Researcher: How can a minibinder grip a site where exposed aromatic and aliphatic side chains lie among charges and backbone groups that need polar partners?

The target is a bacterial thioredoxin domain-containing protein: MHLSSKIKALTIFLLAFSLFNLGCQKEVEADPAAPDFSLSDLSGNMASLGQHRGSVVLLDFWATWCPPCRMSIPEMVKLHEKFGEKGLVIFGISMDDPQMVTDEQLRIFKEKVGIKYSVLRASRQVLQDYFGNEQISIPTMFIIDRDGKIRDKLVGFRPGALEKSVSEIL

The starting binder is: SEEEIEEKLRKVLRYMNNMMMYLLFGKDVEDEEKKKALKGTDKDDEDQFEEMQKLLSDPKVRKLAIKYLKERYKMAQ

The predicted pose of the binder on its target:
Amino acid sequence: MHLSSKIKALTIFLLAFSLFNLGCQKEVEADPAAPDFSLSDLSGNMASLGQHRGSVVLLDFWATWCPPCRMSIPEMVKLHEKFGEKGLVIFGISMDDPQMVTDEQLRIFKEKVGIKYSVLRASRQVLQDYFGNEQISIPTMFIIDRDGKIRDKLVGFRPGALEKSVSEIL
Amino acid sequence: SEEEIEEKLRKVLRYMNNMMMYLLFGKDVEDEEKKKALKGTDKDDEDQFEEMQKLLSDPKVRKLAIKYLKERYKMAQ
């Protein structure tokens, strides 16, 4: 009788422990896979995310008309200089409309602001895959680990936050 | 006609962007060929501005241009 009561108490405890863990587990999700893309650079060459497995990839969704995007560029340039040979790849994904901002204009902009990393043209598909139906805010940076998982998302001009996030996963 | 208004809107936004590019970098570029490339057209600043004024005289184009610029402002953070 006392042993049966101890078994019942243990069973209730294990069930309660399992239910408690189920509730807590909902808040811990695996890092999602970054959607793949194939986007044109300013020379007409294609770049894809899948080609960069084994590197940490920083995506910057930006536009030339966006003042806080332009304010973020110096930190991006410093990250490229500091970590480019340590496995960091940066893609500036321009949301500029090619009918409003030509490739030549965007190349000159890139040169004048000191961007040394690749600038790619956004597609409708990449915007759908990364933002879905959300109201898009820029700049938005995605930090993608060496296995192609999104580890961080930074929205808006946030001085210093990019280096912290990138250095944690290099 | 909706297609015509969209095209007029694109031209207005293109000219505004050309002016922005020139204001941001034009004083730091002494090469006249690079200055023209920043403008994104062979047209003079005065010609672009005059054409932009003509396009904005259409109330439908002007209303959409203001809406578009407000959306850009909300997007930029």

Modeller: Structures here are computed, and so is every verdict on binding; nothing is measured. Each mutant is compared with the template, the best design so far. Substituted residues are the binder's, and the residues they touch are the target's.

Researcher: What about glutamate in place of Arg10, valine in place of Leu13 and threonine in place of Arg72?

Modeller: Arg10 hydrogen-bonds to Gln99, Leu13 rests against Met100, and Arg72 against Trp65. Predicted binding is greatly reduced. No reliable pose emerges, so contacts cannot explain why.

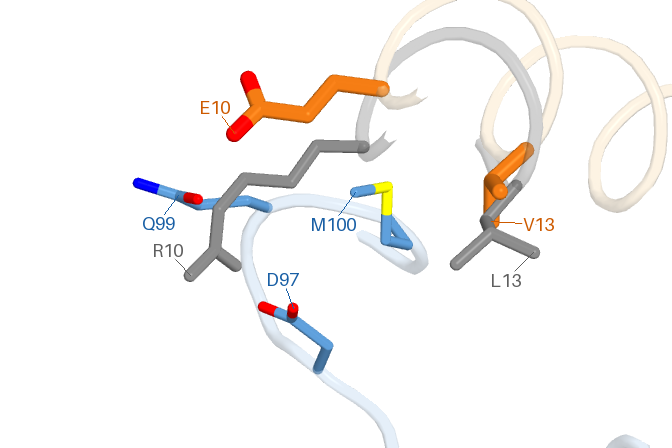
Glutamate in place of Arg10 and valine in place of Leu13, with old side chains gray, new ones orange, and target Asp97, Gln99 and Met100 blue. The close-ups each come from a single predicted structure, whose polar contacts are dashed; the text counts only contacts that most of the models share.

Researcher: And serine in place of Leu13, histidine in place of Asn18 and glutamate in place of Asp28?

Modeller: Leu13 meets Met100, Asn18 hydrogen-bonds to Gln105, and Asp28's backbone to Lys112. Predicted binding is sharply reduced, with no dependable placement. Losing a hydrophobic side chain and an amide may both matter.

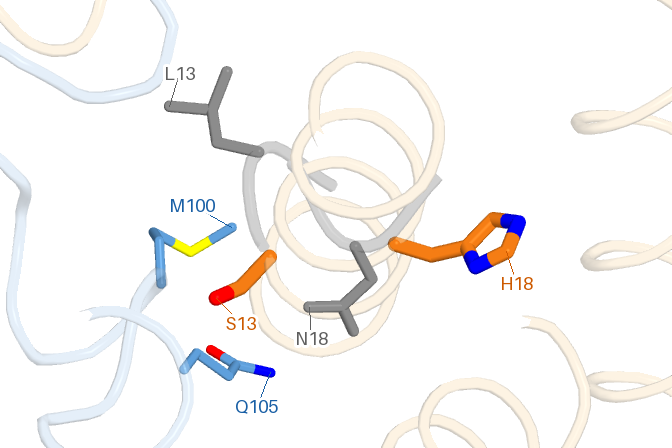
Histidine in place of Asn18 and serine in place of Leu13, with target Met100 and Gln105.

Researcher: Tyrosine in place of Leu24, valine in place of Leu38 and arginine in place of Ala76?

Modeller: Leu24 touches Arg70 and Ala76 touches Pro68; Leu38 meets Ile108, its backbone bonding to Gln105. Predicted binding is much reduced. Tyrosine and valine keep those contacts, while arginine lies against Trp65 and Pro67 instead. The cause isn't isolated.

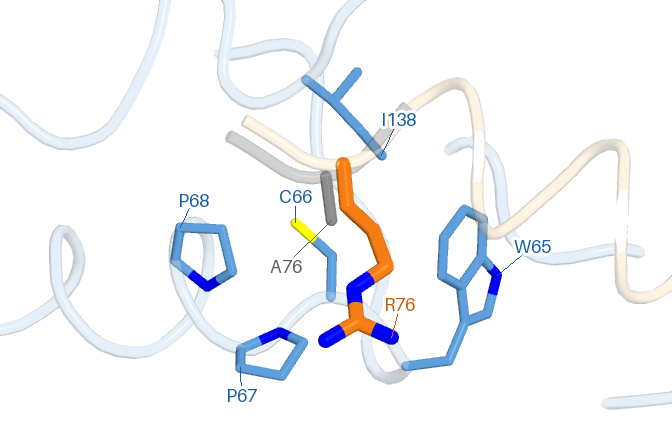
Arginine in place of Ala76, with target Trp65, Pro67 and Pro68.

Researcher: What does methionine in place of Leu13 do?

Modeller: Leu13, in the first helix, contacts Met100. Predicted binding is improved, and this becomes the template. Methionine keeps that contact, and binder Arg10 now leans on Gln99. A flexible, unbranched chain probably fits Met100 better.

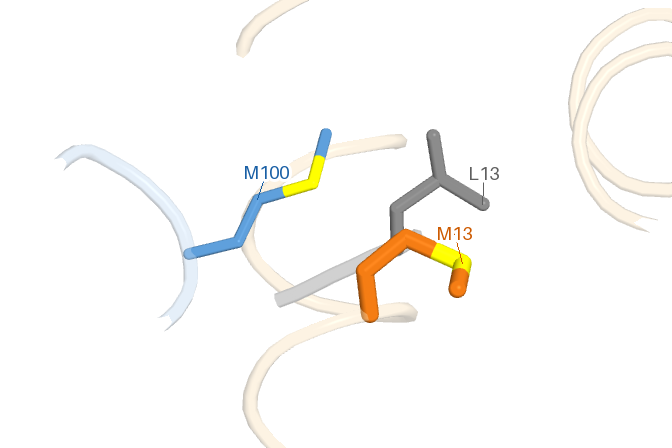
Methionine in place of Leu13, with target Met100.

Researcher: Lysine in place of both Ala37 and Leu38, with leucine in place of Arg72?

Modeller: Ala37 and Leu38, in the second helix, touch Glu104 and Ile108 respectively, both backbones bonding to Gln105; Arg72 meets Trp65. Predicted binding is greatly reduced, and the pose is uncertain. Charge beside hydrophobic Ile108 may contribute.

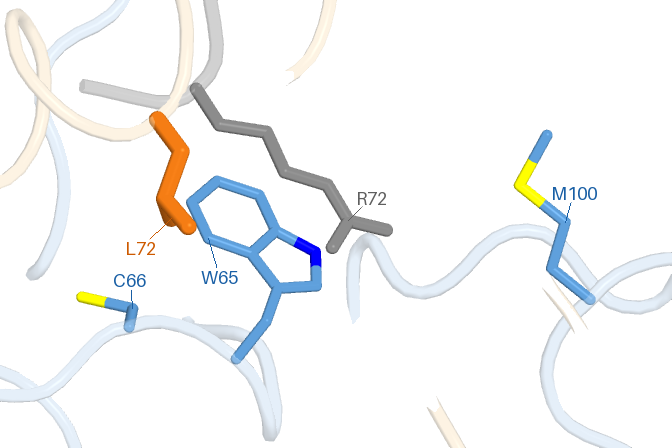
Leucine in place of Arg72, overlaid on the template's pose, with target Trp65, Cys66 and Met100.

Researcher: Leucine in place of Lys34, methionine in place of Arg72 and glutamine in place of Met75?

Modeller: Lys34 touches Ile108 and salt-bridges Glu111. Arg72 meets Trp65, while Met75 nestles among Trp65, Met95, Ser137 and Ile138. Predicted binding is strongly reduced. Leu34 only grazes the target, Met72 keeps Trp65, and binder Asp28 loses its bond to Lys112. Gln75 retains just Trp65 and a backbone bond to Ile138, perhaps being too polar for this patch.

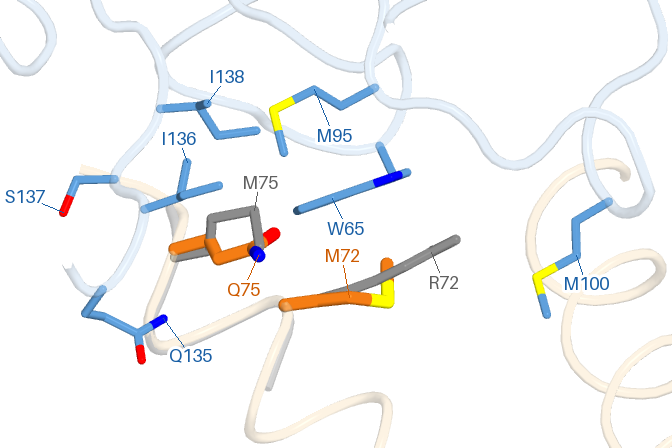
Glutamine in place of Met75 and methionine in place of Arg72, with target Trp65, Met95 and Ile138.

Researcher: Lysine in place of Arg10, arginine in place of Phe25 and alanine in place of Arg72?

Modeller: Arg10 touches Gln99, Arg72 touches Trp65, and Phe25 covers Phe109, Lys112 and Val113. Predicted binding is severely reduced, without a trustworthy pose. Arginine plausibly suits neither that greasy patch nor positive Lys112, though the other substitutions could contribute.

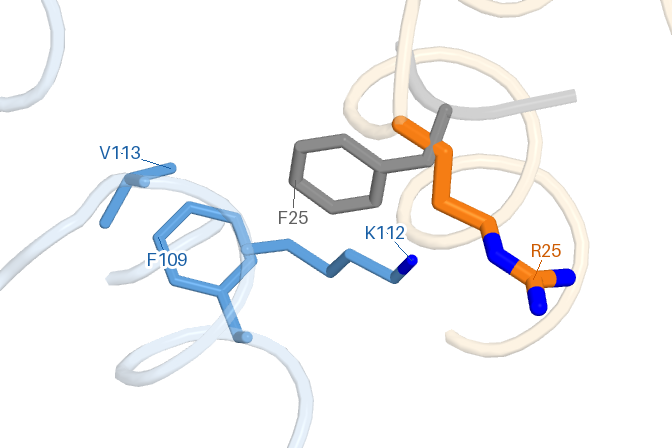
Arginine in place of Phe25, overlaid on the template's pose, with target Phe109, Lys112 and Val113.

Researcher: How about isoleucine in place of Val29?

Modeller: This loop valine touches Lys112. Predicted binding is essentially unchanged, so the template stays. Isoleucine makes the same contact, its extra carbon apparently adding little.

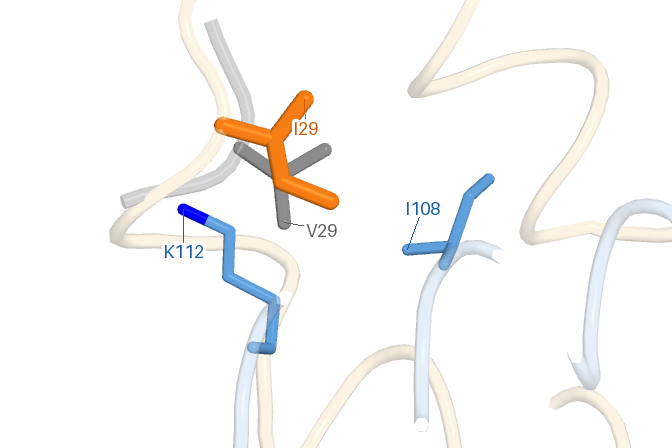
Isoleucine in place of Val29, with target Ile108 and Lys112.

Researcher: Valine in place of Arg14, methionine in place of Leu24 and glycine in place of Ala76?

Modeller: Arg14 bonds to Gln99's backbone and touches Met100; Leu24 meets Arg70, and Ala76 meets Pro68. Predicted binding is reduced. Met24 adds Phe109, but Val14 loses the hydrogen bond, Gly76 only brushes the target, and binder Gln77 loses its Ser137 packing and backbone bond to Ile138. Glycine may loosen the tail.

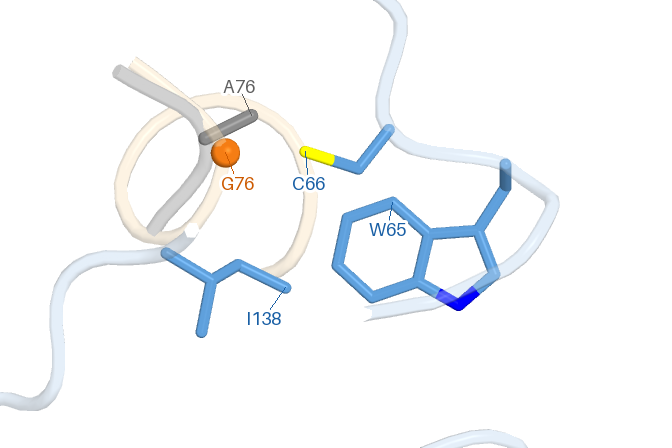
Glycine in place of Ala76, with the old binder overlaid on the new pose, and target Trp65, Cys66 and Ile138.

Researcher: Isoleucine in place of Arg10, glutamate in place of Lys34 and arginine in place of Lys74?

Modeller: Arg10 touches Gln99, Lys34 touches Ile108 and pairs with Glu111, and Lys74 has no steady partner. Predicted binding is improved, and all three carry forward. Ile10 keeps Gln99 and Glu34 keeps Ile108, while Arg74 reaches Gln135 and hydrogen-bonds to Ile136's backbone. That anchor may outweigh Glu34's like charge near Glu111 and binder Met75's lost contact with Met95, but no mutant isolates it.

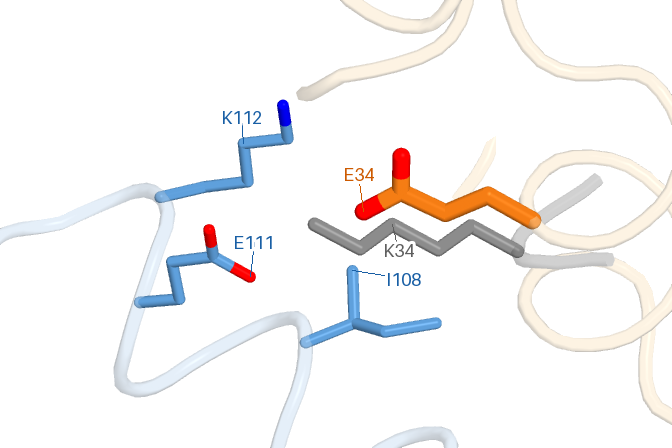
Glutamate in place of Lys34, with target Ile108, Glu111 and Lys112.

Researcher: Tryptophan in place of Met20, glutamine in place of Arg72 and valine in place of Arg74?

Modeller: Met20 touches Thr64 and Trp65, Arg72 touches Trp65, and Arg74 holds Gln135 and Ile136. Here predicted binding is reduced. Gln72 keeps Trp65, and Trp20 adds Arg70 and Phe109, possibly crowding binder Leu24, which loses Arg70. Binder Met75 trades Ile136 for Met95 and Ser137. Valine cannot make arginine's hydrogen bond, another likely cost.

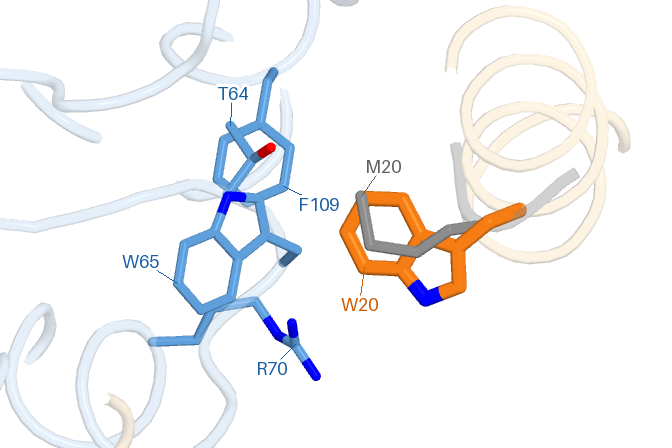
Tryptophan in place of Met20, with target Thr64, Trp65, Arg70 and Phe109.

Researcher: And leucine in place of Met21?

Modeller: Met21 contacts Thr64, Gln105 and Phe109. Predicted binding is about unchanged, and the template keeps methionine. Leucine gives up only Thr64, suggesting that contact is dispensable.

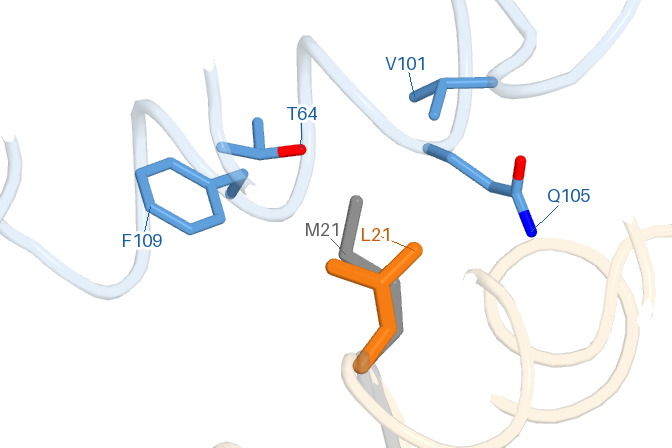
Leucine in place of Met21, with target Thr64, Gln105 and Phe109.

Researcher: Methionine in place of Ala76?

Modeller: Ala76 sits against Pro68. Predicted binding is effectively unchanged, so alanine stays. Methionine spreads from Trp65 to Pro68, but binder Gln77 loses its backbone bond to Ile138; the effects may cancel.

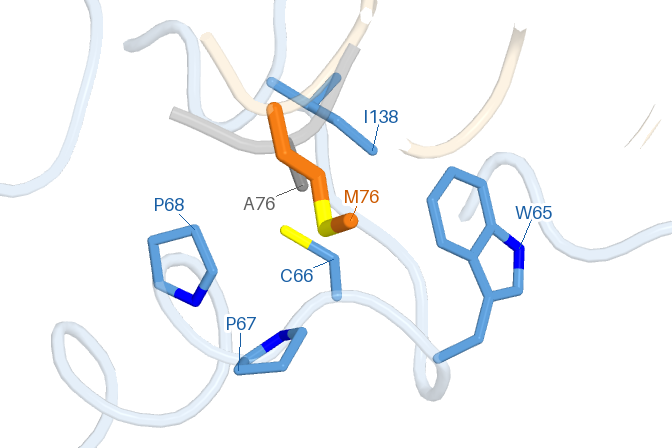
Methionine in place of Ala76, with target Trp65, Cys66, Pro67 and Pro68.

Researcher: What about asparagine in place of Leu23?

Modeller: Leu23, in the first helix, has no lasting target contact. Predicted binding is roughly unchanged, probably because asparagine has none either. Leucine stays.

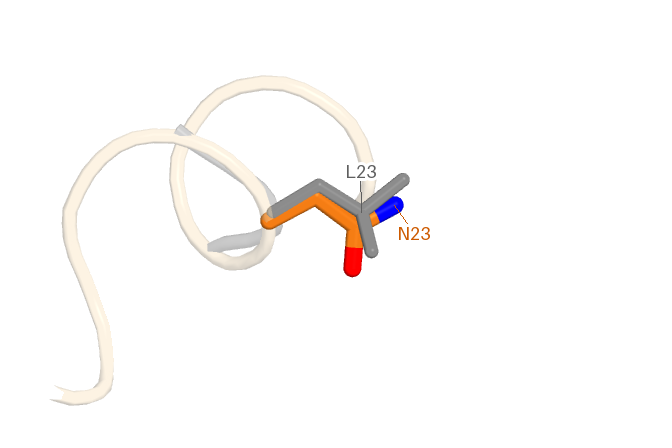
Asparagine in place of Leu23, with no target residue near enough to draw.

Researcher: Leucine in place of Met21, methionine in place of Leu24 and isoleucine in place of Asp45?

Modeller: Met21 touches Thr64, Gln105 and Phe109, Leu24 touches Arg70, and Asp45, in the third helix, lacks a steady partner. Predicted binding is improved, making this the template. Leu21 keeps Gln105 and Phe109, Met24 keeps Arg70, and Ile45 gains no partner, so contacts don't explain it. Since Leu21 alone is neutral, the gain presumably needs one or both of the others.

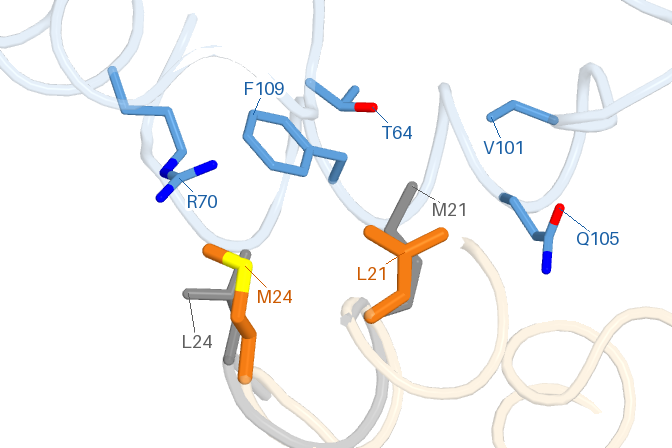
Leucine in place of Met21 and methionine in place of Leu24, with target Arg70, Gln105 and Phe109.

Researcher: And glutamate in place of Lys60?

Modeller: Lys60, in the fourth helix, makes no persistent target contact. Predicted binding is practically unchanged, so lysine stays. Glutamate also finds no partner, which probably explains why reversing the charge matters little.

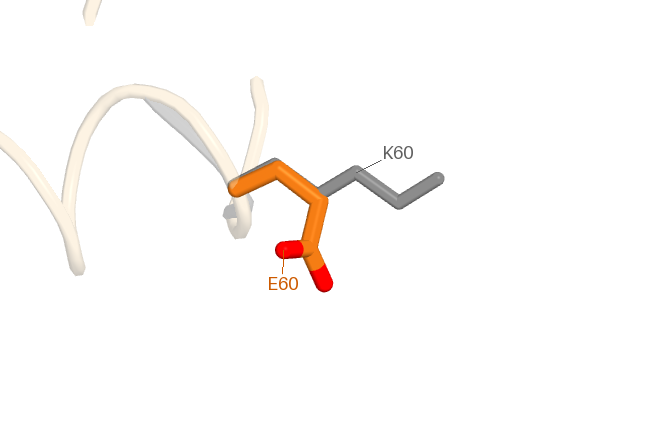
Glutamate in place of Lys60, with no target residue near enough to draw.

Researcher: Which design is best overall?

Modeller: The one carrying Ile10, Met13, Leu21, Met24, Glu34, Ile45 and Arg74. Its predicted binding is greatly improved over the start, with a confidently modelled interface: SEEEIEEKLIKVMRYMNNMMLYLMFGKDVEDEEEKKALKGTDKDIEDQFEEMQKLLSDPKVRKLAIKYLKERYRMAQ

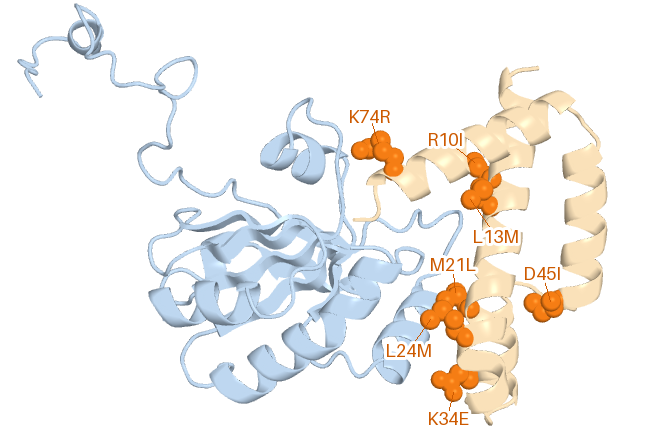
The final complex, with the target pale blue, the binder pale orange and substituted side chains as orange spheres.

Researcher: So what does this target want?

Modeller: The predictions favor a hydrophobic face on the binder's first helix: Met13 against target Met100, Met20 against Trp65, leucine or methionine at 21 and 24 against Phe109 and Arg70 respectively, and Phe25 against Phe109 and Val113. Binder Arg14 and Asn18 add hydrogen bonds to target Gln99 and Gln105, and binder Leu38 covers Ile108.

Near the binder's end, they favor Met75 between target Trp65 and Ile138, a long hydrogen-bond donor at 74, and backbone pairing from 75 and 77 to Ile138. Alanine suffices at 76, and the salt bridge from 34 appears dispensable.

They suggest avoiding polar side chains at binder positions 13, 25, 38 and 75, extra bulk at 20, and glycine or arginine at 76. Every mutant replacing Arg72 also has reduced predicted binding. These cautions all come from combined substitutions, so each remains an inference.